Researcher: The target is a dinitrogenase iron-molybdenum cofactor biosynthesis domain-containing protein from Actinomycetota.

Target sequence: MIVCVPVLPDGTVDPRWGRADRLAVADVEDGRVRSWEEHQVDWSVRHDEGSAARHHARVARFLLDHHVHDVVAHHVGEGMVRQLGIMKVVLHLGAEGDARAAVVRALASDTAPPGRPALLEGPADSDSTGVGPATPPTA

Starting minibinder: MKLYRATKEQVKEILKKNGLDIIYEDENVIIVDPDKSDEDFNELEVYNPETDSKFLVIAPLKEEDLEELQ

In silico complex, binder last:
């Protein structure tokens, strides 16, 4: 299964998706990371180079080019949740800590009910209201 | 807010007329190459009467490009 996760230089999950600068693309099978390739995308700068729609197309291009089936992230903005859903990409929220371990945990949790995503309460890093639990932050 | 009415084929013809390349298409969305246009992008919701369903167009199209089909 091909999975994408945003990473920080120290190898941990970047808490941001749409403004991440580096993405790992991993082939994960039977709870094991079979390959791990990191790509510099500089979305923290490129996010503001046009409309949100252009950036959504840019993100879509990346996911298509790398045949990504699943996205593992800490939190994702509402506009991006909508687009990932339209493209039938499986989204796993609440990822944190070591990125390789977070990816393995997220895929193992596919057989369990989703947890409460309080993580959509993130403030200035989201460009839109994210999809959240019963008590979402209001803008 | 604005719901345009067009088939997938009509939208594709407009995209071709404007020199725009489709990078992804399925029953729900058409996405145009973001690196091949200097114009700003929009997300337009389109009703397809042939399928009785909606699809999204992510492209540098303006309202006037679709109004000819109404």

Modeller: Every structure and every effect on binding here is a model's prediction, with no assay behind it.

Researcher: The first step edits the binder with D40Q and F41Q. Is my colleague right to expect poorer binding than at the start?

Modeller: Yes, it is predicted to be far poorer, so the start remains the incumbent. In that design, the binder's loop residue Asp40 hydrogen-bonds to the target's Ser51, while Phe41 lies against the target's Ala53, Arg54 and Ala57. The variant has no reliable placement. Losing a short hydrogen-bond acceptor and a hydrophobic ring together may leave this loop unanchored.

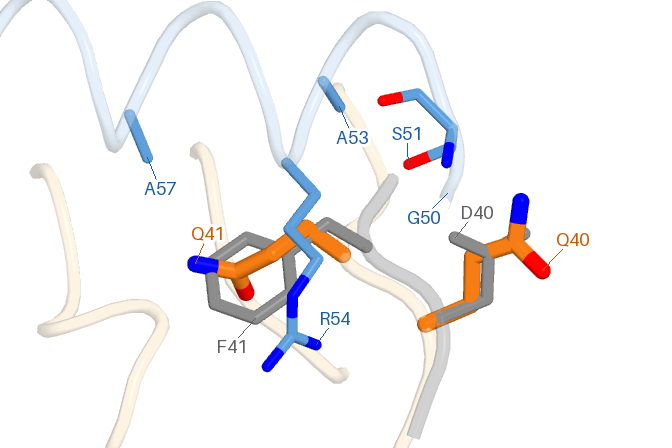
F41Q and D40Q near the target's Ser51, Ala53, Arg54 and Ala57, with old side chains gray, new ones orange and target residues blue. Only one of the repeated predictions is pictured each time, with dashes for its possible hydrogen bonds; only those that persist from model to model count as bonds in the text.

Researcher: Weaker or stronger in the model: the binder with N28Y, S37E and F41M?

Modeller: Weaker, and again its position is uncertain. All three are loop edits. The binder's Asn28 only grazed the target's Ile86 and Lys88, and Ser37 hydrogen-bonded through its backbone to the target's Arg54. Methionine keeps position 41 hydrophobic but lacks a rigid, flat face, which may matter here, though the edits cannot be separated.

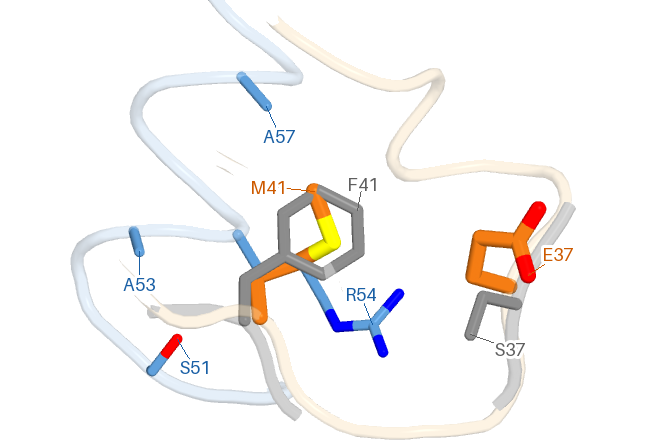
F41M and S37E beside the target's Ser51, Ala53, Arg54 and Ala57.

Researcher: Do Y24F, V29A and F41H make this a better predicted binder?

Modeller: Yes, and it becomes the incumbent. On the binder's second strand, Tyr24 rested against the target's Leu64, and Phe24 also reaches Ile86 and Met87. Dropping the hydroxyl plausibly suits that hydrophobic patch. The smaller Ala29, on the third strand, nearly loses the target's Ile86. His41 keeps a ring against the target's Ala53 and Arg54 and the backbone bond to Ser51, but gives up Ala57. The design improves despite also losing the salt bridge from its Asp35 to the target's Arg46.

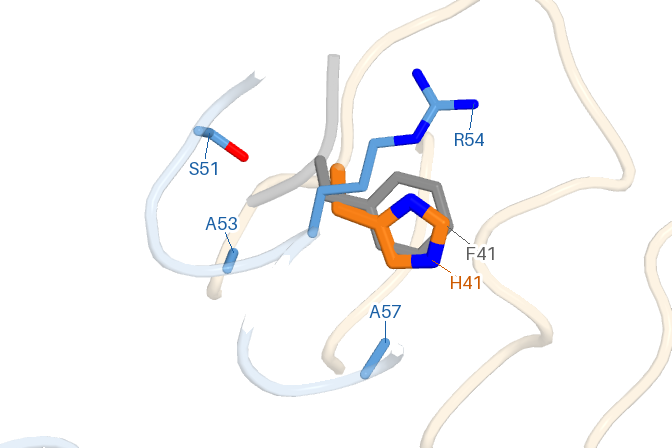
F41H with the target's Ser51, Ala53, Arg54 and Ala57.

Researcher: Are I23V, P34S and E39D expected to favour binding or disfavour it?

Modeller: To disfavour it strongly, so they are dropped. The binder's Ile23, on the second strand, leaned on the target's Arg61 and Leu64, whereas the shorter valine just brushes Leu64. In the loop, Ser34 keeps most of proline's contacts but loses the target's Arg61, and Asp39 gains a backbone bond to the target's Arg54. Less nonpolar contact and a floppier loop probably outweigh that gain.

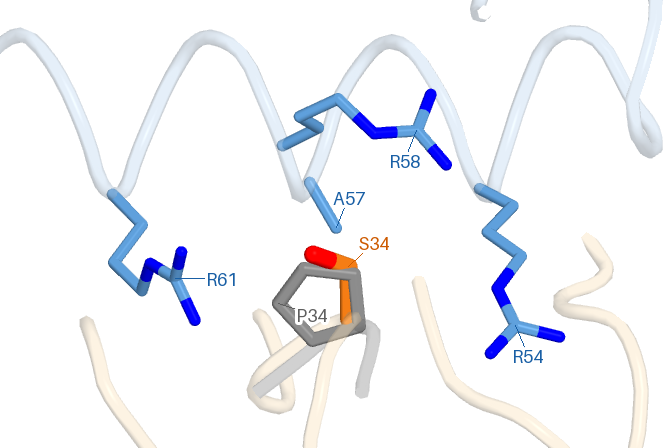
P34S among the target's Arg54, Ala57, Arg58 and Arg61.

Researcher: Where does the variant with F24Y, I31V and D33N land relative to the incumbent?

Modeller: Below it, by prediction. Back as tyrosine, binder position 24 keeps the target's Leu64 and Met87 but loses Ile86. Val31, on the third strand, still meets the target's Ala57. In the loop, the binder's Asp33 formed a salt bridge with the target's Arg61, and neutral Asn33 makes only a hydrogen bond. Either the lost charge pairing or the reduced hydrophobic cover could be responsible.

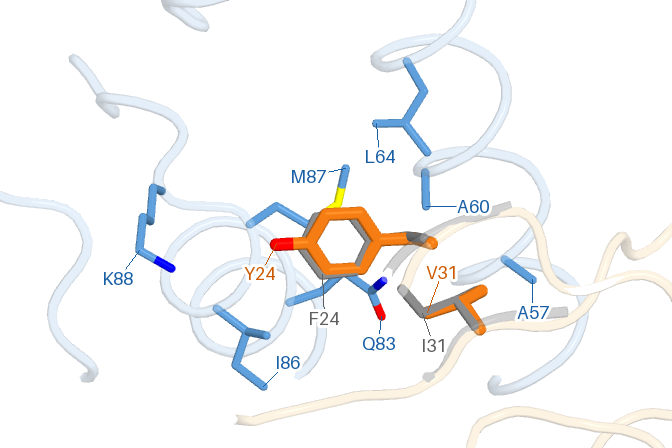
F24Y and I31V facing the target's Ala57, Leu64, Ile86 and Met87.

Researcher: My colleague expects F24L, A29D, I31R and E43D to bind more poorly than the incumbent. What is your opinion?

Modeller: The prediction agrees, by a wide margin, and gives no dependable complex. The binder's Phe24, Ala29 and Ile31 faced the target's nonpolar Leu64, Ile86, Met87 and Ala57. Removing the ring and introducing charges there is likely costly, since buried charges must shed water. The binder's Glu43, on the fourth strand, had only faint contact with the target's Ala53 and Arg82.

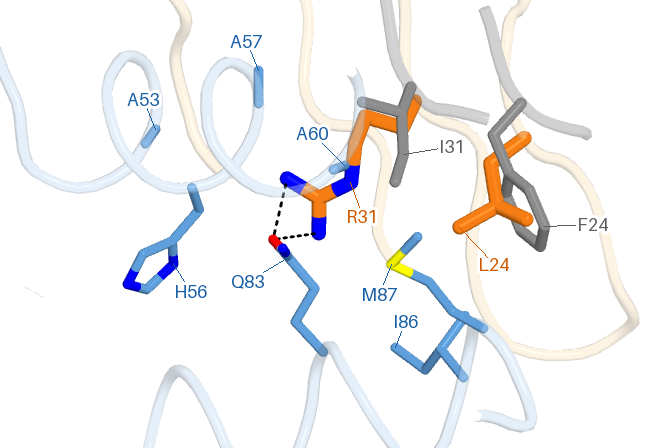
I31R and F24L near the target's Ala57, Ala60, Ile86 and Met87.

Researcher: With D38P and L56M, is predicted binding weaker or stronger?

Modeller: Neither, and the incumbent stays. Binder loop position 38 skims the target's Arg54 as either aspartate or proline. On the fifth strand, the binder's Leu56 grazed the target's Ile86, and Met56 grazes Arg82 instead. Both positions seem peripheral. Elsewhere, the binder's Asp35 regains the target's Arg46 and Glu43 engages the target's Ala53 and His56, without a net benefit.

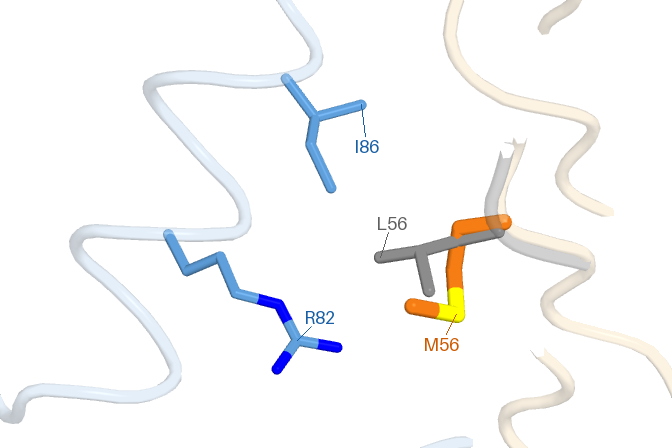
L56M next to the target's Arg82 and Ile86.

Researcher: Does the model see a better binder with F24Y, P34V, E43I and I58P?

Modeller: No, a much worse one, which it cannot place with confidence. The binder's Pro34 nestled against the target's Ala57, Arg58 and Arg61, and its Ile58, on the fifth strand, against the target's Ala53. Removing proline may loosen the loop, while adding one may disrupt the strand's hydrogen bonding. The returning hydroxyl at 24 and the lost acid at 43 could contribute too.

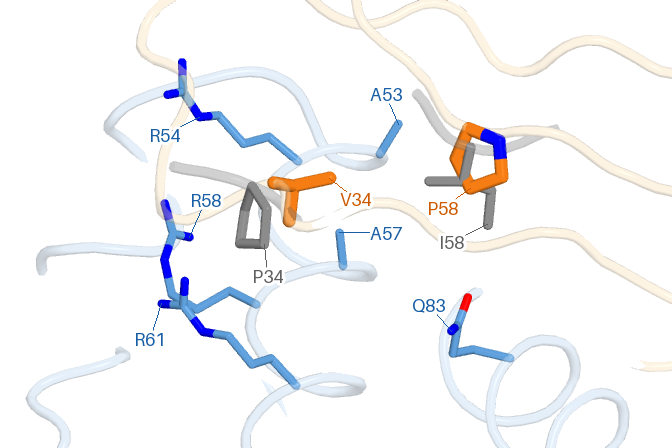
P34V and I58P laid onto the earlier design's pose, near the target's Ala53, Ala57, Arg58 and Arg61.

Researcher: Do F24M, A29Q, D38E and E39D favour predicted binding or disfavour it?

Modeller: They disfavour it. The binder's Met24 holds the target's Leu64 and Met87 but loses Ile86, as tyrosine did. Gln29 now contacts the target's Ile86 and hydrogen-bonds to Gln83, while the swapped acids at 38 and 39 remain marginal. The binder's Asp26 also loses its salt bridge to the target's Lys88. A new hydrogen bond apparently does not make up for the losses.

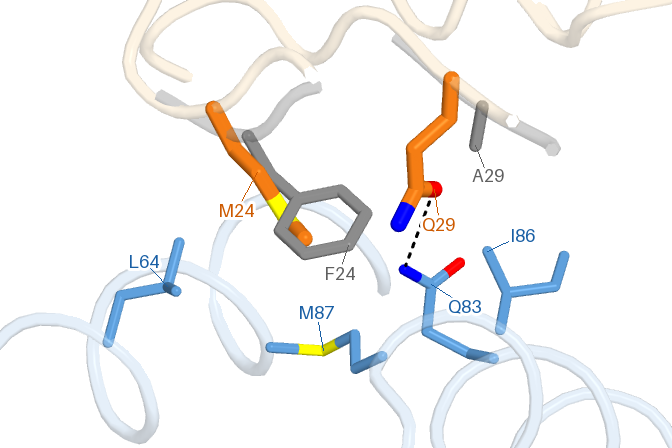
F24M and A29Q with the target's Leu64, Gln83, Ile86 and Met87.

Researcher: Where does the prediction put I31T, D38I and E43N against the incumbent?

Modeller: Far below it, with no settled binding position. Threonine brings a hydroxyl to where the binder's Ile31 met the methyl group of the target's Ala57, and Asn43 removes a negative charge near the target's Arg82. I suspect those more than position 38, which has already accepted proline.

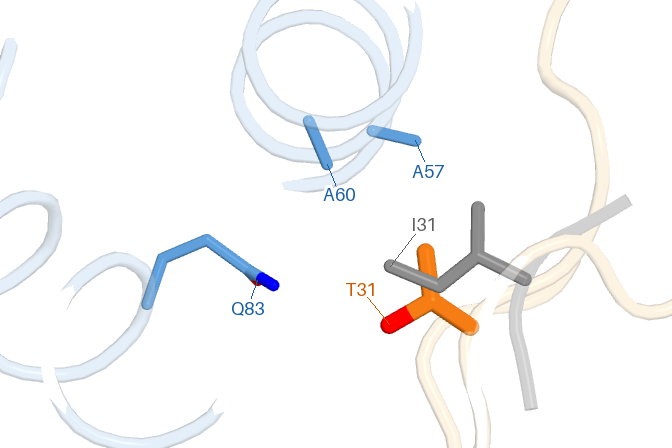
I31T near the target's Ala57, Ala60 and Gln83.

Researcher: For D21I, D26N and N48D, my colleague expects poorer binding than the incumbent's. Is that so?

Modeller: No, it is predicted to bind more strongly and becomes the incumbent. On the binder's second strand, Asn26 trades aspartate's salt bridge with the target's Lys88 for a hydrogen bond to the backbone of Ile86. An amide can donate such a bond, which a carboxylate cannot. The binder's Glu43 also engages the target's Ala53 and His56. Binder positions 21 and 48 make no lasting target contact before or after, though indirect effects are possible.

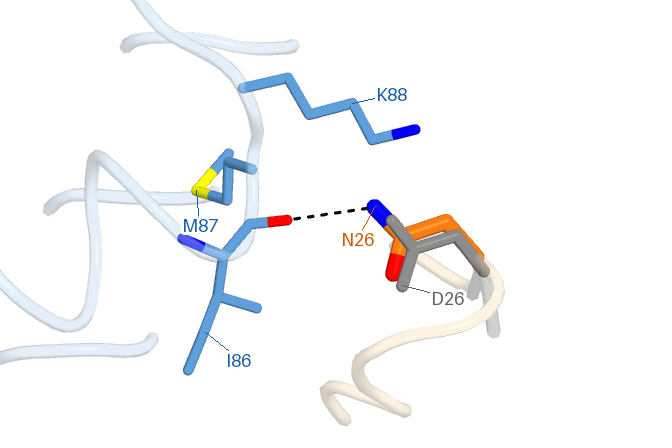
D26N beside the target's Ile86, Met87 and Lys88.

Researcher: Is the binder with I23M, I31S and K36Q modelled as weaker or stronger?

Modeller: Much weaker. The binder's Met23 preserves the contacts with the target's Arg61 and Leu64, and loop position 36 stays clear of the target either way. Ile31, however, reached the target's Ala57 and Met87 in the incumbent, and Ser31 reaches neither. The likeliest cause is that a small polar side chain leaves this hydrophobic space unfilled.

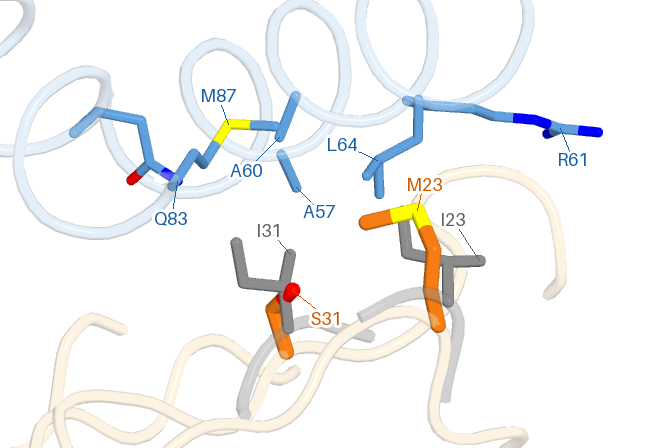
I23M and I31S facing the target's Ala57, Arg61, Leu64 and Met87.

Researcher: Would E27N, E43R, E45V and I58Y be expected to make a better binder?

Modeller: No, a far worse one, with no trustworthy pose. The binder loses Glu27, a loop residue paired with the target's Lys88, and Glu45, which lay at the edge of the target's Arg82. Arginine replaces the binder's Glu43, which bonded to the target's His56, and may be repelled by Arg82. Tyrosine at binder position 58 could also crowd the target's Ala53.

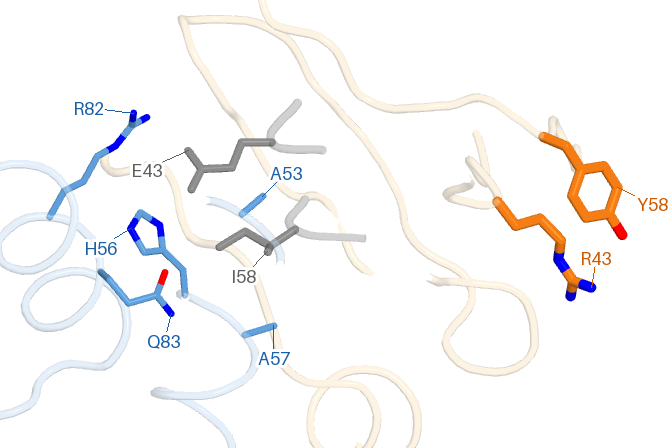
I58Y and E43R laid onto the earlier design's pose, near the target's Ala53, His56 and Arg82.

Researcher: In the model, do M1G and D35E favour binding or disfavour it?

Modeller: They favour it, and both carry forward. The binder's Asp35 paired with the target's Arg46, and the longer Glu35 reaches the target's Arg58 as well. The binder's Glu43 also forms a salt bridge with the target's Arg82. Position 1 makes no persistent target contact, so the acid's extra reach is the more natural explanation, although it is not tested alone.

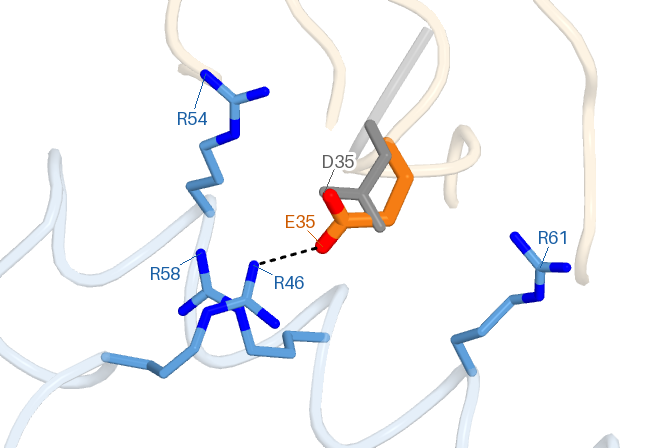
D35E among the target's Arg46, Arg54, Arg58 and Arg61.

Researcher: Where do I31V, D40Q, E43Q and I58V leave the design relative to the incumbent?

Modeller: Far below it in predicted binding. The binder's Gln40 loses aspartate's hydrogen bonds to the side chain and backbone of the target's Ser51, and Gln43 loses the salt bridge to the target's Arg82. Val31 gives up the target's Met87, while Val58 keeps Ala53. The binder's Glu35 loses its salt bridges too. Edits that look conservative can together strip away much of the polar interface.

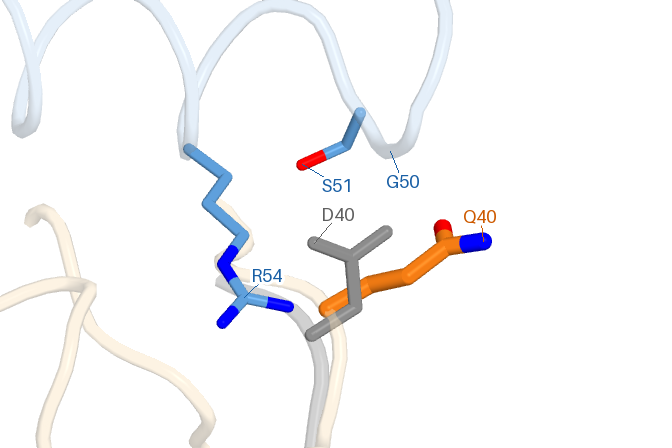
D40Q beside the target's Gly50, Ser51 and Arg54.

Researcher: Is it true, as my colleague thinks, that P34L, E35Q and E43W should bind more poorly than the incumbent?

Modeller: Yes, the prediction is far poorer, and the placement is unresolved. The binder gives up the acids that paired with the target's Arg46, Arg58 and Arg82, along with the proline that sat against Ala57 and Arg58. Bulkier leucine and tryptophan presumably cannot replace that charge matching and loop rigidity.

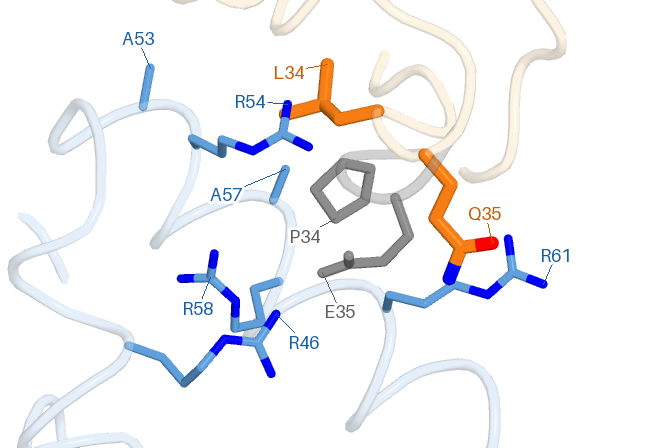
P34L and E35Q near the target's Arg46, Ala57, Arg58 and Arg61.

Researcher: Weaker or stronger, by prediction: I14L, N28Y, H41F and N42H?

Modeller: Stronger, making this the incumbent. The binder's Tyr28 lies against the target's Lys88 as well as Ile86, and the restored Phe41 recovers the target's Ala57. Broader nonpolar contact plausibly helps, even though the binder's Glu35 loses the target's Arg58 and Ile31 loses Met87. His42 only skims the target's Ala53, as asparagine did, and Leu14, in the binder's helix, stays out of contact. N28Y earlier appeared in a weaker variant, so the accompanying edits seem to matter.

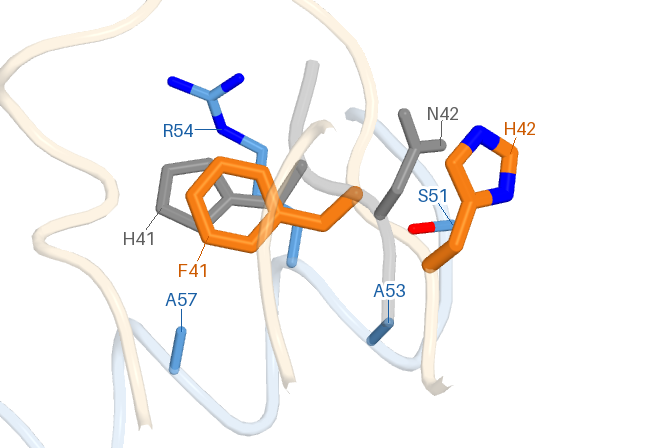
H41F and N42H with the target's Ser51, Ala53, Arg54 and Ala57.

Researcher: Do E27D, E35I and E39S give a better predicted binder?

Modeller: No, a far worse one, so they are discarded. The binder's shorter Asp27 no longer pairs with the target's Lys88, Ile35 cannot form the salt bridge to Arg46, and Ser39 loses the backbone bond to Arg54. The binder shifts, and its Glu43 separates from the target's Arg82. These loop acids may jointly hold it in register.

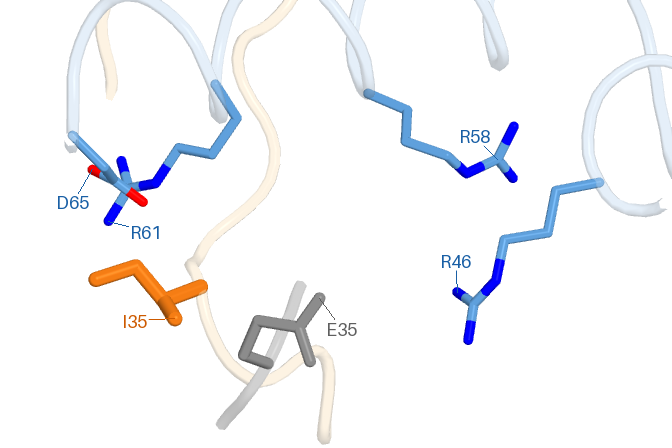
E35I near the target's Arg46, Arg58 and Arg61.

Researcher: Which design is best overall?

Modeller: The incumbent formed by I14L, N28Y, H41F and N42H. It also carries M1G, D21I, Y24F, D26N, V29A, D35E and N48D. It is predicted to bind far better than the start, with a confidently modelled interface.

Its sequence: GKLYRATKEQVKELLKKNGLIIIFENEYAIIVDPEKSDEDFHELEVYDPETDSKFLVIAPLKEEDLEELQ

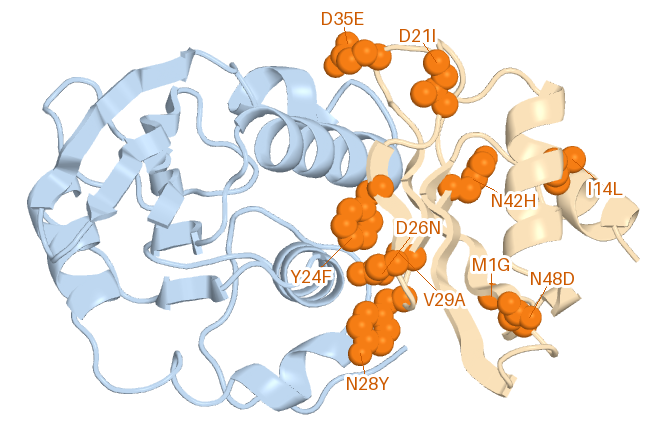
The whole final complex, with the target pale blue, the binder pale orange and side chains that differ from the start as orange spheres.

Researcher: What does this target want from a binder?

Modeller: The predictions favour a hydrophobic centre bordered by acids, though edits came in groups, so individual preferences are inferred. The binder's Ile23, Phe24, Tyr28 and Ile31 cover the target's Ala57, Ala60, Leu64, Ile86 and Met87. An aromatic ring at binder position 41 and Ile58 meet the target's Ala53, while Pro34 fits beside the target's Arg58 and Arg61.

Around these, the predictions favour the binder's Glu27 for the target's Lys88, Asp33 for Arg61, Glu35 for Arg46, and Glu43 for His56 and Arg82. The binder's Asp40 and Asn26 supply hydrogen bonds to the target's Ser51 and the backbone of Ile86, respectively.

They argue against shrinking the binder's Ile31 or making it polar, replacing Pro34 or Asp40, removing the ring at 41, and neutralising or shortening the salt-bridging acids. Every variant that replaces the binder's Glu43 is predicted to be far worse.